Nanobody substitutions against a MerR family regulator

The target was a MerR family transcriptional regulator from Alphaproteobacteria.

Target sequence: MTEVTTVHVLVGISRLAEMTGSTARALRHYEDAGLVRPHRTAAGVRQFTPAQCDLVAMIVRLRRCDLPLDVIRSLLTETCSDAERQTRLQAVLNERAQDLERKLKLVTATLKEAA

Starting nanobody (both chains numbered sequentially): QVKLEESGGGLVQAGRSLRLSCAASEHISIFSPMGWFRQAPGKERESVAVIFRFVKMTSYADSVKGRFTISRDNAKKTLYLQMNSLKPEDTAVYYCAAINILDNSATSWGQGTQVTVSS

Folding the sequences together gives this model.
């Protein structure tokens, strides 16, 4: 299989943090956790490919869904097909949605008690 | 593995437009954004355009910016490339491919569709 690299524009960490609504500190943490490995300039400055920007944006979105980082890491780093990974993500998000629904019912009931 | 089929190529005069389509055999994984690539005779395959799911960013080769537009229809599992203001140097076989965002590798290629632009 011939690897095709499609790097048209490289993105720095501050710009990527802006684009994803995150912080440089969070993005460094994701790198340290092994979720993304940006390129480095000769001066050591991080540069993200467009694909890595999308990966970071996805991680940020999943964190905002209140998914634990170890769950996200397992999802992204375990060897499996893209179809299997998609199914696992759907299962995790469905479980999260059910949990949030249960919490919403509790909040709603508590609000009624406070009235 | 996703099976990809490109269509819409042909012979056109410079300055005209073509719209390429890429039909996917199944829903496109969020881990495998799609892109258009091309290979001209005697040249290496190059990225033309890539569209991403989470970051609102479309990546275009400099040579096609402002003339080509990539888009997708998730319901139809189809990726499109609108090619306007075609030039003879756009002559190539055009391929769509899924790009694994985890390792930046292309995982699936179709047979390609020939685009020939005459002066």
């Amino acid at each position: 299989m011939t690897e095709v690299t499609t790097v048209h524009v490289l993105v720095g960490i501050s710009r990527l943090a802006e684009m994803t609504g995150s912080t440089a500190r969070a993005l460094r943490h994701y790198e340290d956790a092994g979720l993304v490995r940006p390129h480095r300039t000769a001066a050591g400055v991080r540069q993200f490919t467009p694909a890595q920007c999308d990966l970071v944006a996805m991680i940020v979105r999943l964190r905002r869904c209140d998914l634990p980082l170890d769950v996200i890491r397992s999802l992204l780093t375990e060897t499996c097909s893209d179809a299997e990974r998609q199914t696992r993500l759907q299962a995790v998000l469905n479980e999260r949605a059910q949990d949030l629904e249960r919490k919403l019912k509790l909040v709603t009931a508590t609000l009624k008690e406070a009235a | 593995q996703v099976k990809l089929e490109e269509s819409g190529g042909g012979l056109v005069q410079a300055g005209r437009s073509l719209r390429l389509s890429c039909a996917a055999s199944e829903h496109i994984s969020i881990f495998s954004p799609m892109g258009w690539f091309r290979q001209a005779p005697g040249k290496e395959r190059e990225s033309v355009a890539v569209i991403f799911r989470f970051v609102k960013m479309t990546s275009y080769a400099d040579s096609v910016k402002g003339r080509f537009t990539i888009s997708r229809d998730n319901a139809k599992k189809t990726l499109y490339l609108q090619m306007n203001s075609l030039k003879p140097e756009d002559t190539a076989v055009y391929y769509c491919a899924a790009i694994n965002i985890l390792d930046n590798s292309a995982t699936s290629w179709g047979q390609g569709t020939q685009v020939t632009v005459s002066s």

All structures and effects on binding described here were computed by a predictive model, not measured in a laboratory.

The first variant, p.Leu102Ala with p.Asn104Val in the nanobody's CDR3 loop, was predicted to bind more weakly than the starting design. Leu102 had rested against target Leu76 and Arg85, which alanine scarcely reached. Val104 settled against target Ala51, but this apparently did not make up for the shortened leucine. The starting design remained the current lead.

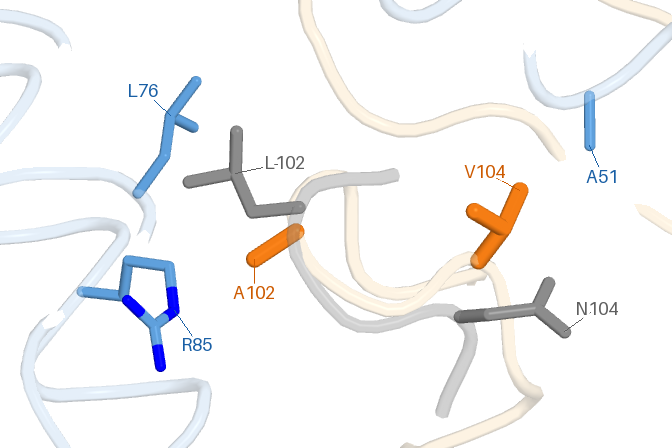
The substitutions p.Leu102Ala and p.Asn104Val, with old side chains in gray, new ones in orange and target Ala51, Leu76 and Arg85 in blue. Each close-up shows one of several predicted models, with close polar atoms joined by dashes; the description keeps to bonds found in a majority of the models.

With p.Phe54Ala and p.Met57Phe in CDR2, computed binding went down sharply. The binder's Phe54 had covered a helical patch of target Asp54, Ala57, Met58 and Arg61, while its Met57 lay against target Met19 and Pro50. The variant could not be placed reliably, so its contacts were unknown. Removing the ring at one site or crowding the other could have been responsible.

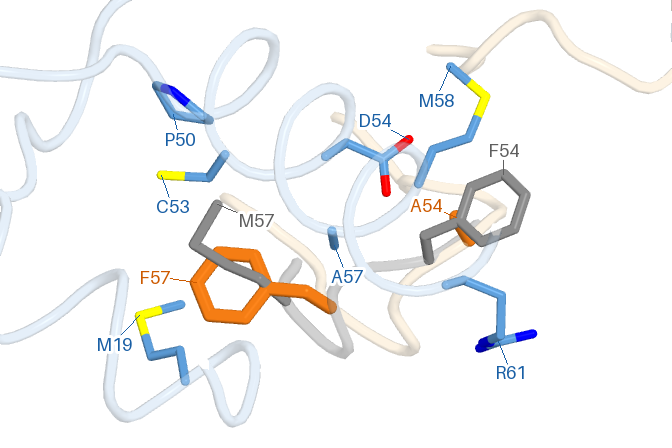
The substitutions p.Phe54Ala and p.Met57Phe, overlaid on the earlier pose near target Met19, Pro50, Asp54 and Met58.

Combining p.Ser29Asn in CDR1 with p.Leu102Asn was predicted to impair binding greatly. Asn29 gained a hydrogen bond to target Asp82, but polar Asn102 found no stable partner. The nanobody shifted, and its Phe31 left target Leu89. One new hydrogen bond seemed a poor exchange for the lost hydrophobic packing.

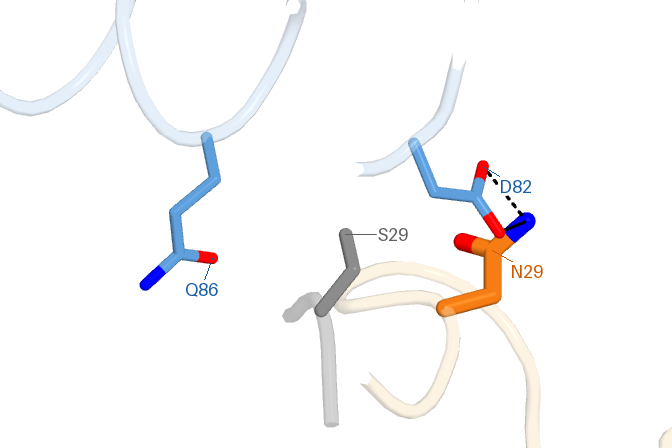
The substitution p.Ser29Asn beside target Asp82 and Gln86.

The variant carrying p.Ser32Tyr and p.Ile99Pro was predicted to bind more weakly. Tyr32 kept serine's hydrogen bond to target Asp82, and Pro99 met target Ala51, whereas isoleucine had only grazed target Thr6. However, the nanobody moved and its Phe31 lost target Leu76 and Leu89, which may have outweighed the local gains.

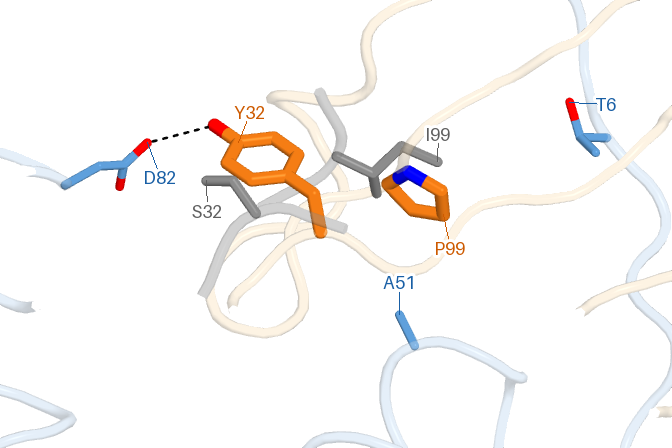
The substitutions p.Ser32Tyr and p.Ile99Pro with target Thr6, Ala51 and Asp82.

Pairing p.Ile30Pro with p.Asn104Val lowered computed binding. Pro30 still lay against target Gln86 and Leu89, but the backbone hydrogen bond to that glutamine disappeared. Proline has no amide hydrogen and restricts the backbone, which could explain the loss. Val104 only brushed target Ala51, though its share in the outcome could not be separated.

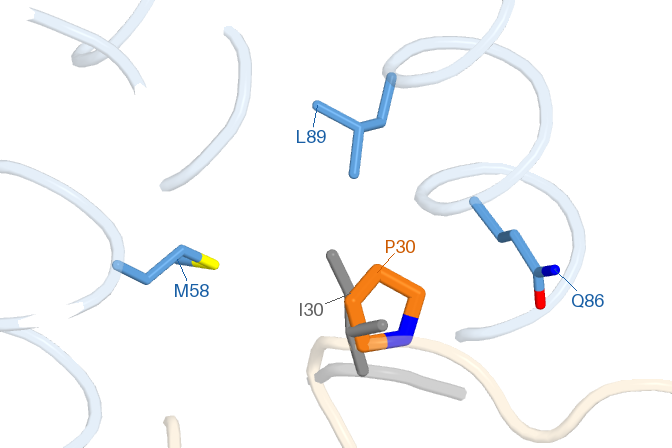
The substitution p.Ile30Pro near target Met58, Gln86 and Leu89.

Next came p.Phe52Asp with p.Leu102Tyr, a pair predicted to impair binding severely. Phe52 had contacted target Pro50, Ala51 and Asp54, and Leu102 had contacted target Leu76 and Arg85. No trustworthy arrangement emerged for the variant. A carboxylate near target Asp54 would plausibly be repelled, and tyrosine may have fitted the leucine's site poorly.

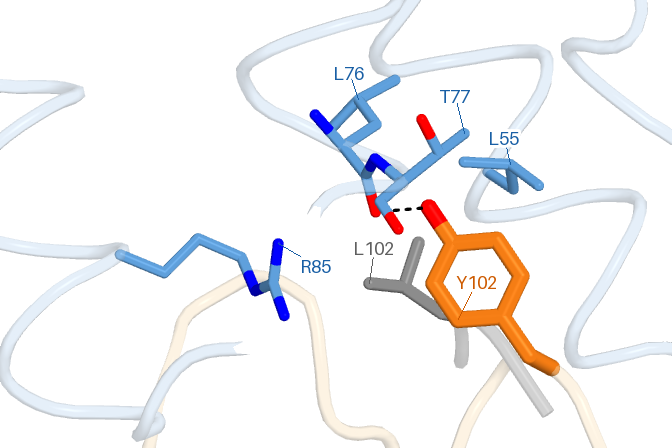
The substitution p.Leu102Tyr with target Leu55, Leu76, Thr77 and Arg85.

When p.Phe52Val was combined with p.Ala106Ile, computed binding went down. Val52 kept target Pro50 and Asp54 but no longer reached target Ala51. Ile106 added packing against target Val4, where alanine had contributed little. Valine was probably too small for position 52, despite being hydrophobic.

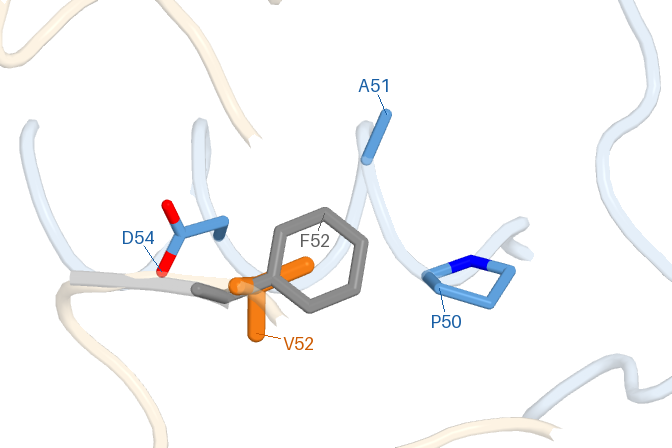
The substitution p.Phe52Val beside target Pro50, Ala51 and Asp54.

The substitutions p.Pro33Glu and p.Phe54Trp were predicted to improve binding, and this variant became the current lead. Trp54 kept the backbone hydrogen bond to target Asp54 and laid a larger ring over the same four residues. Glu33 made closer contact with target Asp54 than proline had, although this brought like charges together. Elsewhere, the binder's Asn104 gained a backbone hydrogen bond with target Val4. The added contacts may have outweighed the repulsion, but neither substitution could be credited alone.

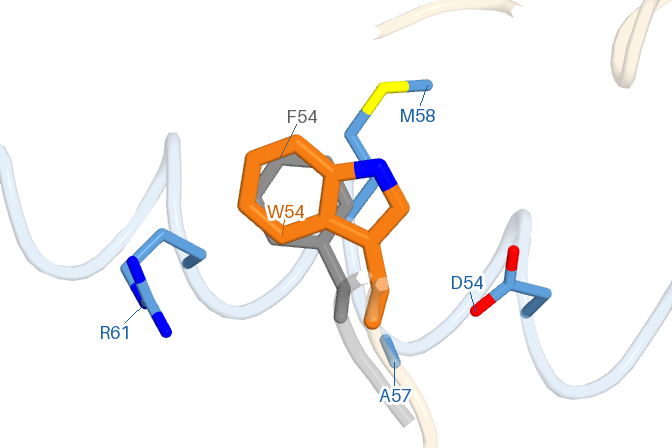
The substitution p.Phe54Trp with target Asp54, Ala57, Met58 and Arg61.

Built on that lead, a variant with p.Val55Tyr and p.Leu102Phe was predicted to bind more weakly. Both rings kept the old contacts and added more, Tyr55 reaching target Leu16, Met19 and Thr20, and Phe102 reaching target Leu55. Meanwhile, the binder's Ile30 lost target Leu89 and its Phe31 lost target Leu76. The contacts did not clearly explain the decline, and touching more residues was evidently no guarantee of a better fit.

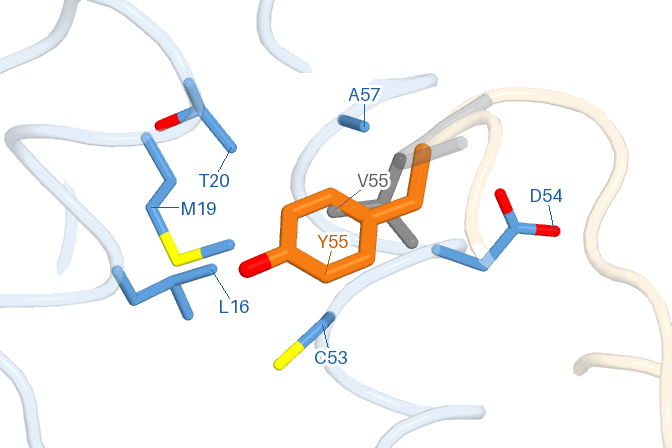
The substitution p.Val55Tyr among target Leu16, Met19, Thr20, Cys53, Asp54 and Ala57.

Introducing p.Glu33Tyr and p.Ile101Phe left computed binding about the same, so the current lead stood. Tyr33 removed the negative charge near target Asp54 and leaned on target Ala51. Phe101 extended isoleucine's contact with target Met58 to target Ala51, Asp54 and Leu55. CDR1 both gained and lost contacts, and the effects may have cancelled.

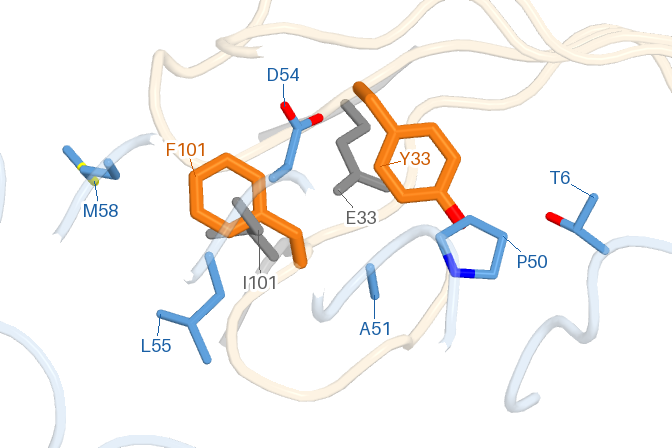
The substitutions p.Glu33Tyr and p.Ile101Phe near target Ala51, Asp54, Leu55 and Met58.

Together, p.Phe52Ser and p.Arg53Glu were predicted to impair binding. Ser52 and the backbone of Glu53 each formed a hydrogen bond to target Asp54, but the phenylalanine's packing against target Pro50, Ala51 and Asp54 was gone. Polar groups must give up water to bond across an interface, so these bonds probably repaid less than the ring had provided.

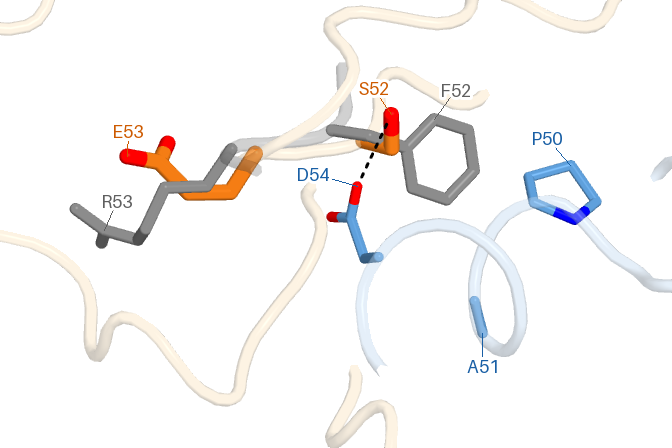
The substitutions p.Phe52Ser and p.Arg53Glu beside target Pro50, Ala51 and Asp54.

With p.Val55Ala and p.Met57Glu, computed binding went up, and both were carried forward in the current lead. Where Met57 had touched target Pro50, Glu57 formed a salt bridge with target Arg15. Ala55 gave up valine's packing but kept its backbone hydrogen bond to target Asp54. The nanobody shifted, trading some CDR1 contacts for new ones with target Asp82. The charge pair was a plausible source of the gain, though the smaller residue 55 may also have let the loop settle.

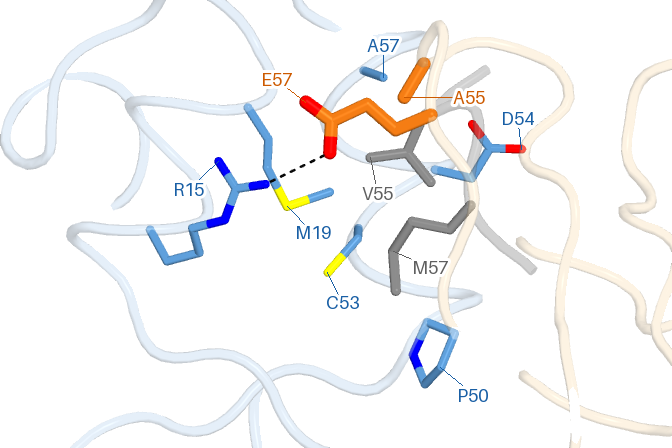
The substitutions p.Val55Ala and p.Met57Glu with target Arg15, Met19, Pro50 and Asp54.

The pair p.Phe52Ile and p.Arg53His made no appreciable difference to predicted binding and was not kept. Ile52 touched target Met19, Pro50, Cys53 and Asp54, just as phenylalanine did in the current lead. His53 preserved the hydrogen bond to target Asp54, which came from the backbone and so did not require arginine's side chain.

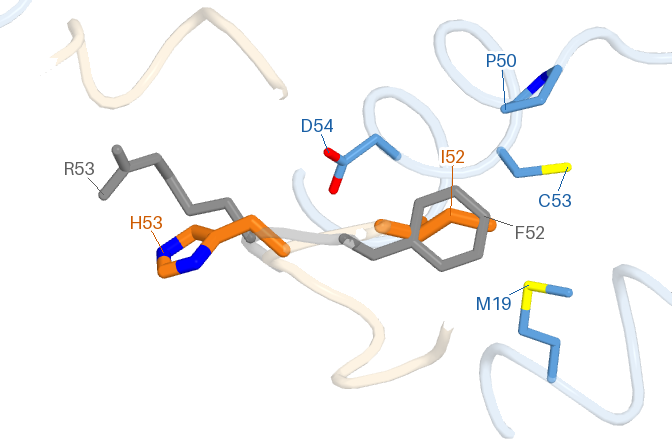
The substitutions p.Phe52Ile and p.Arg53His near target Met19, Pro50, Cys53 and Asp54.

A variant bearing p.Arg53Pro and p.Ile101Val was predicted to bind far more weakly. Pro53 lost the backbone hydrogen bond to target Asp54, while Val101 kept target Ala51 and Leu55 but fell short of that aspartate. The binder's Glu33 and Ser47 also lost hydrogen bonds. Proline was the likelier cause, since its backbone cannot donate a hydrogen bond and may have reshaped CDR2.

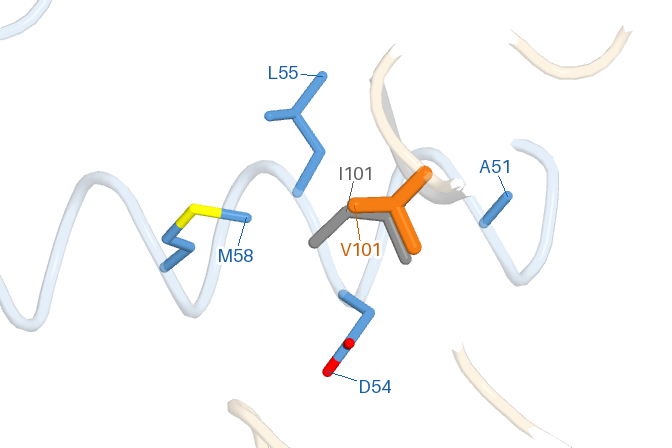
The substitution p.Ile101Val beside target Ala51, Asp54, Leu55 and Met58.

After p.Trp54Phe and p.Asn104Asp, computed binding was essentially unchanged, and the current lead was retained. Phe54 covered the same patch as tryptophan and added a backbone hydrogen bond to target Arg61. Asp104 formed a hydrogen bond to target Thr49, which asparagine had simply rested against. Either ring seemed acceptable at binder position 54, although opposing effects of the two substitutions could not be excluded.

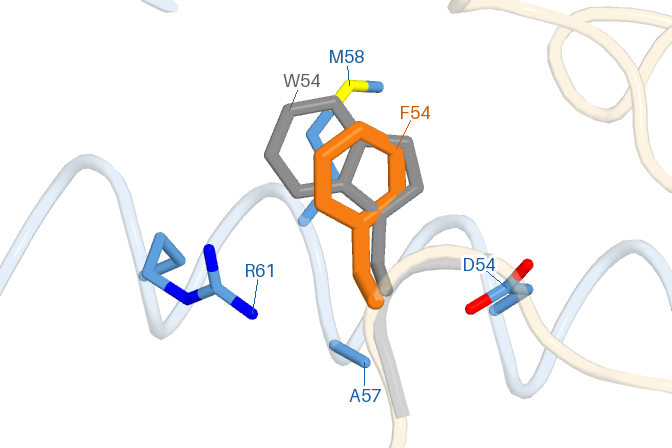
The substitution p.Trp54Phe with target Asp54, Ala57, Met58 and Arg61.

The variant combining p.Phe52Met with p.Asn104Asp was predicted to bind more tightly and became the current lead. Met52 held on to target Met19, Pro50 and Asp54, losing only Cys53. Asp104 hydrogen-bonded to target Thr49 while staying packed against it and target Ala51. Flexible methionine may have fitted the surface better, and a carboxylate is a strong hydrogen bond acceptor, but neither substitution was tested alone.

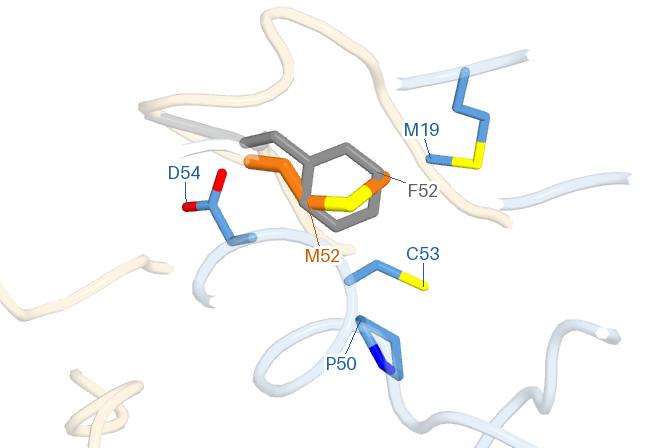
The substitution p.Phe52Met near target Met19, Pro50, Cys53 and Asp54.

Adding p.Met52Ala and p.Arg53Tyr sent computed binding down. Tyr53 maintained the backbone bond to target Asp54, but Ala52 could not reach target Met19 or Pro50. The binder also lost the Glu57 salt bridge and the Asp104 hydrogen bond. As with valine and serine, a short residue 52 appeared to leave its site underfilled.

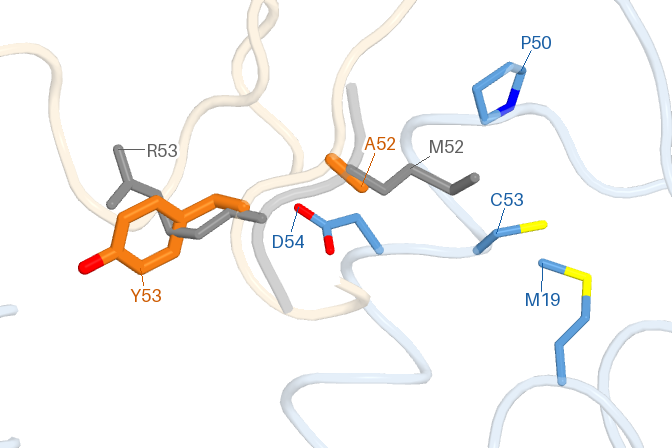
The substitutions p.Met52Ala and p.Arg53Tyr beside target Met19, Pro50, Cys53 and Asp54.

With p.Glu33Val and p.Ile101Val, the nanobody was predicted to bind about as tightly as the current lead, which stayed in place. Val33 gave up glutamate's hydrogen bond to the backbone of target Ala51 but removed the like charge beside target Asp54, perhaps an even trade. Val101 again lost contact with that aspartate. Its tolerance here supported proline at 53 as the main cause of the earlier large drop.

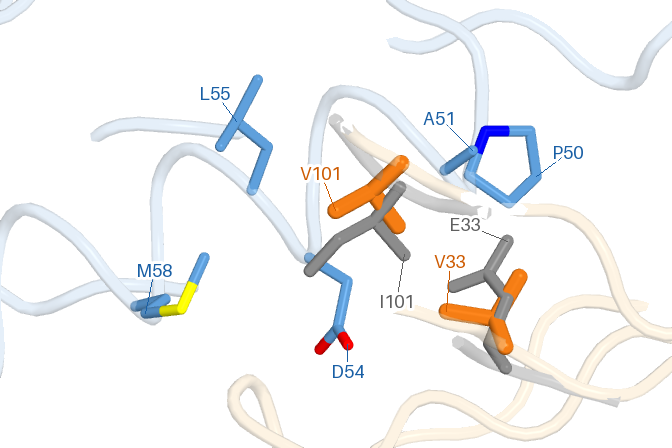
The substitutions p.Glu33Val and p.Ile101Val with target Pro50, Ala51, Asp54, Leu55 and Met58.

The best design overall carried p.Pro33Glu, p.Phe52Met, p.Phe54Trp, p.Val55Ala, p.Met57Glu and p.Asn104Asp. It was predicted to bind far more tightly than the starting nanobody, and its interface was modelled with confidence.

Final sequence: QVKLEESGGGLVQAGRSLRLSCAASEHISIFSEMGWFRQAPGKERESVAVIMRWAKETSYADSVKGRFTISRDNAKKTLYLQMNSLKPEDTAVYYCAAINILDDSATSWGQGTQVTVSS

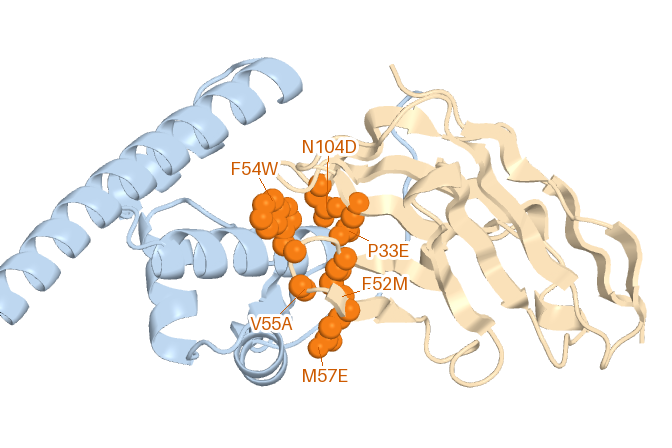
The whole final complex, with the target in pale blue, the binder in pale orange and side chains that differ from the start as orange spheres.

The predictions favored a binder whose CDR2 backbone, at positions 53 to 55, hydrogen-bonded to target Asp54. Around that anchor they favored a sizeable hydrophobic residue at 52 (methionine, phenylalanine or isoleucine) against target Met19 and Pro50, and an aromatic ring at 54 over target Ala57 and Met58. Alanine at 55 did well together with glutamate at 57, which paired with target Arg15.

Beyond CDR2, the favored binder kept Phe31 against target Met58 and Leu89, a hydrophobic residue at 101 against target Leu55, leucine at 102 beside target Arg85, and aspartate at 104 bonded to target Thr49. Its framework residues Arg45 and Ser47 paired with the backbone of target Val7, and position 33 accepted several side chains. The predictions disfavored variants with small or acidic residues at 52, proline at 30 or 53, alanine at 54, tyrosine at 55, or any of the replacements tried for Leu102. Because substitutions always came in pairs, these preferences remained inferences, best supported where several variants agreed.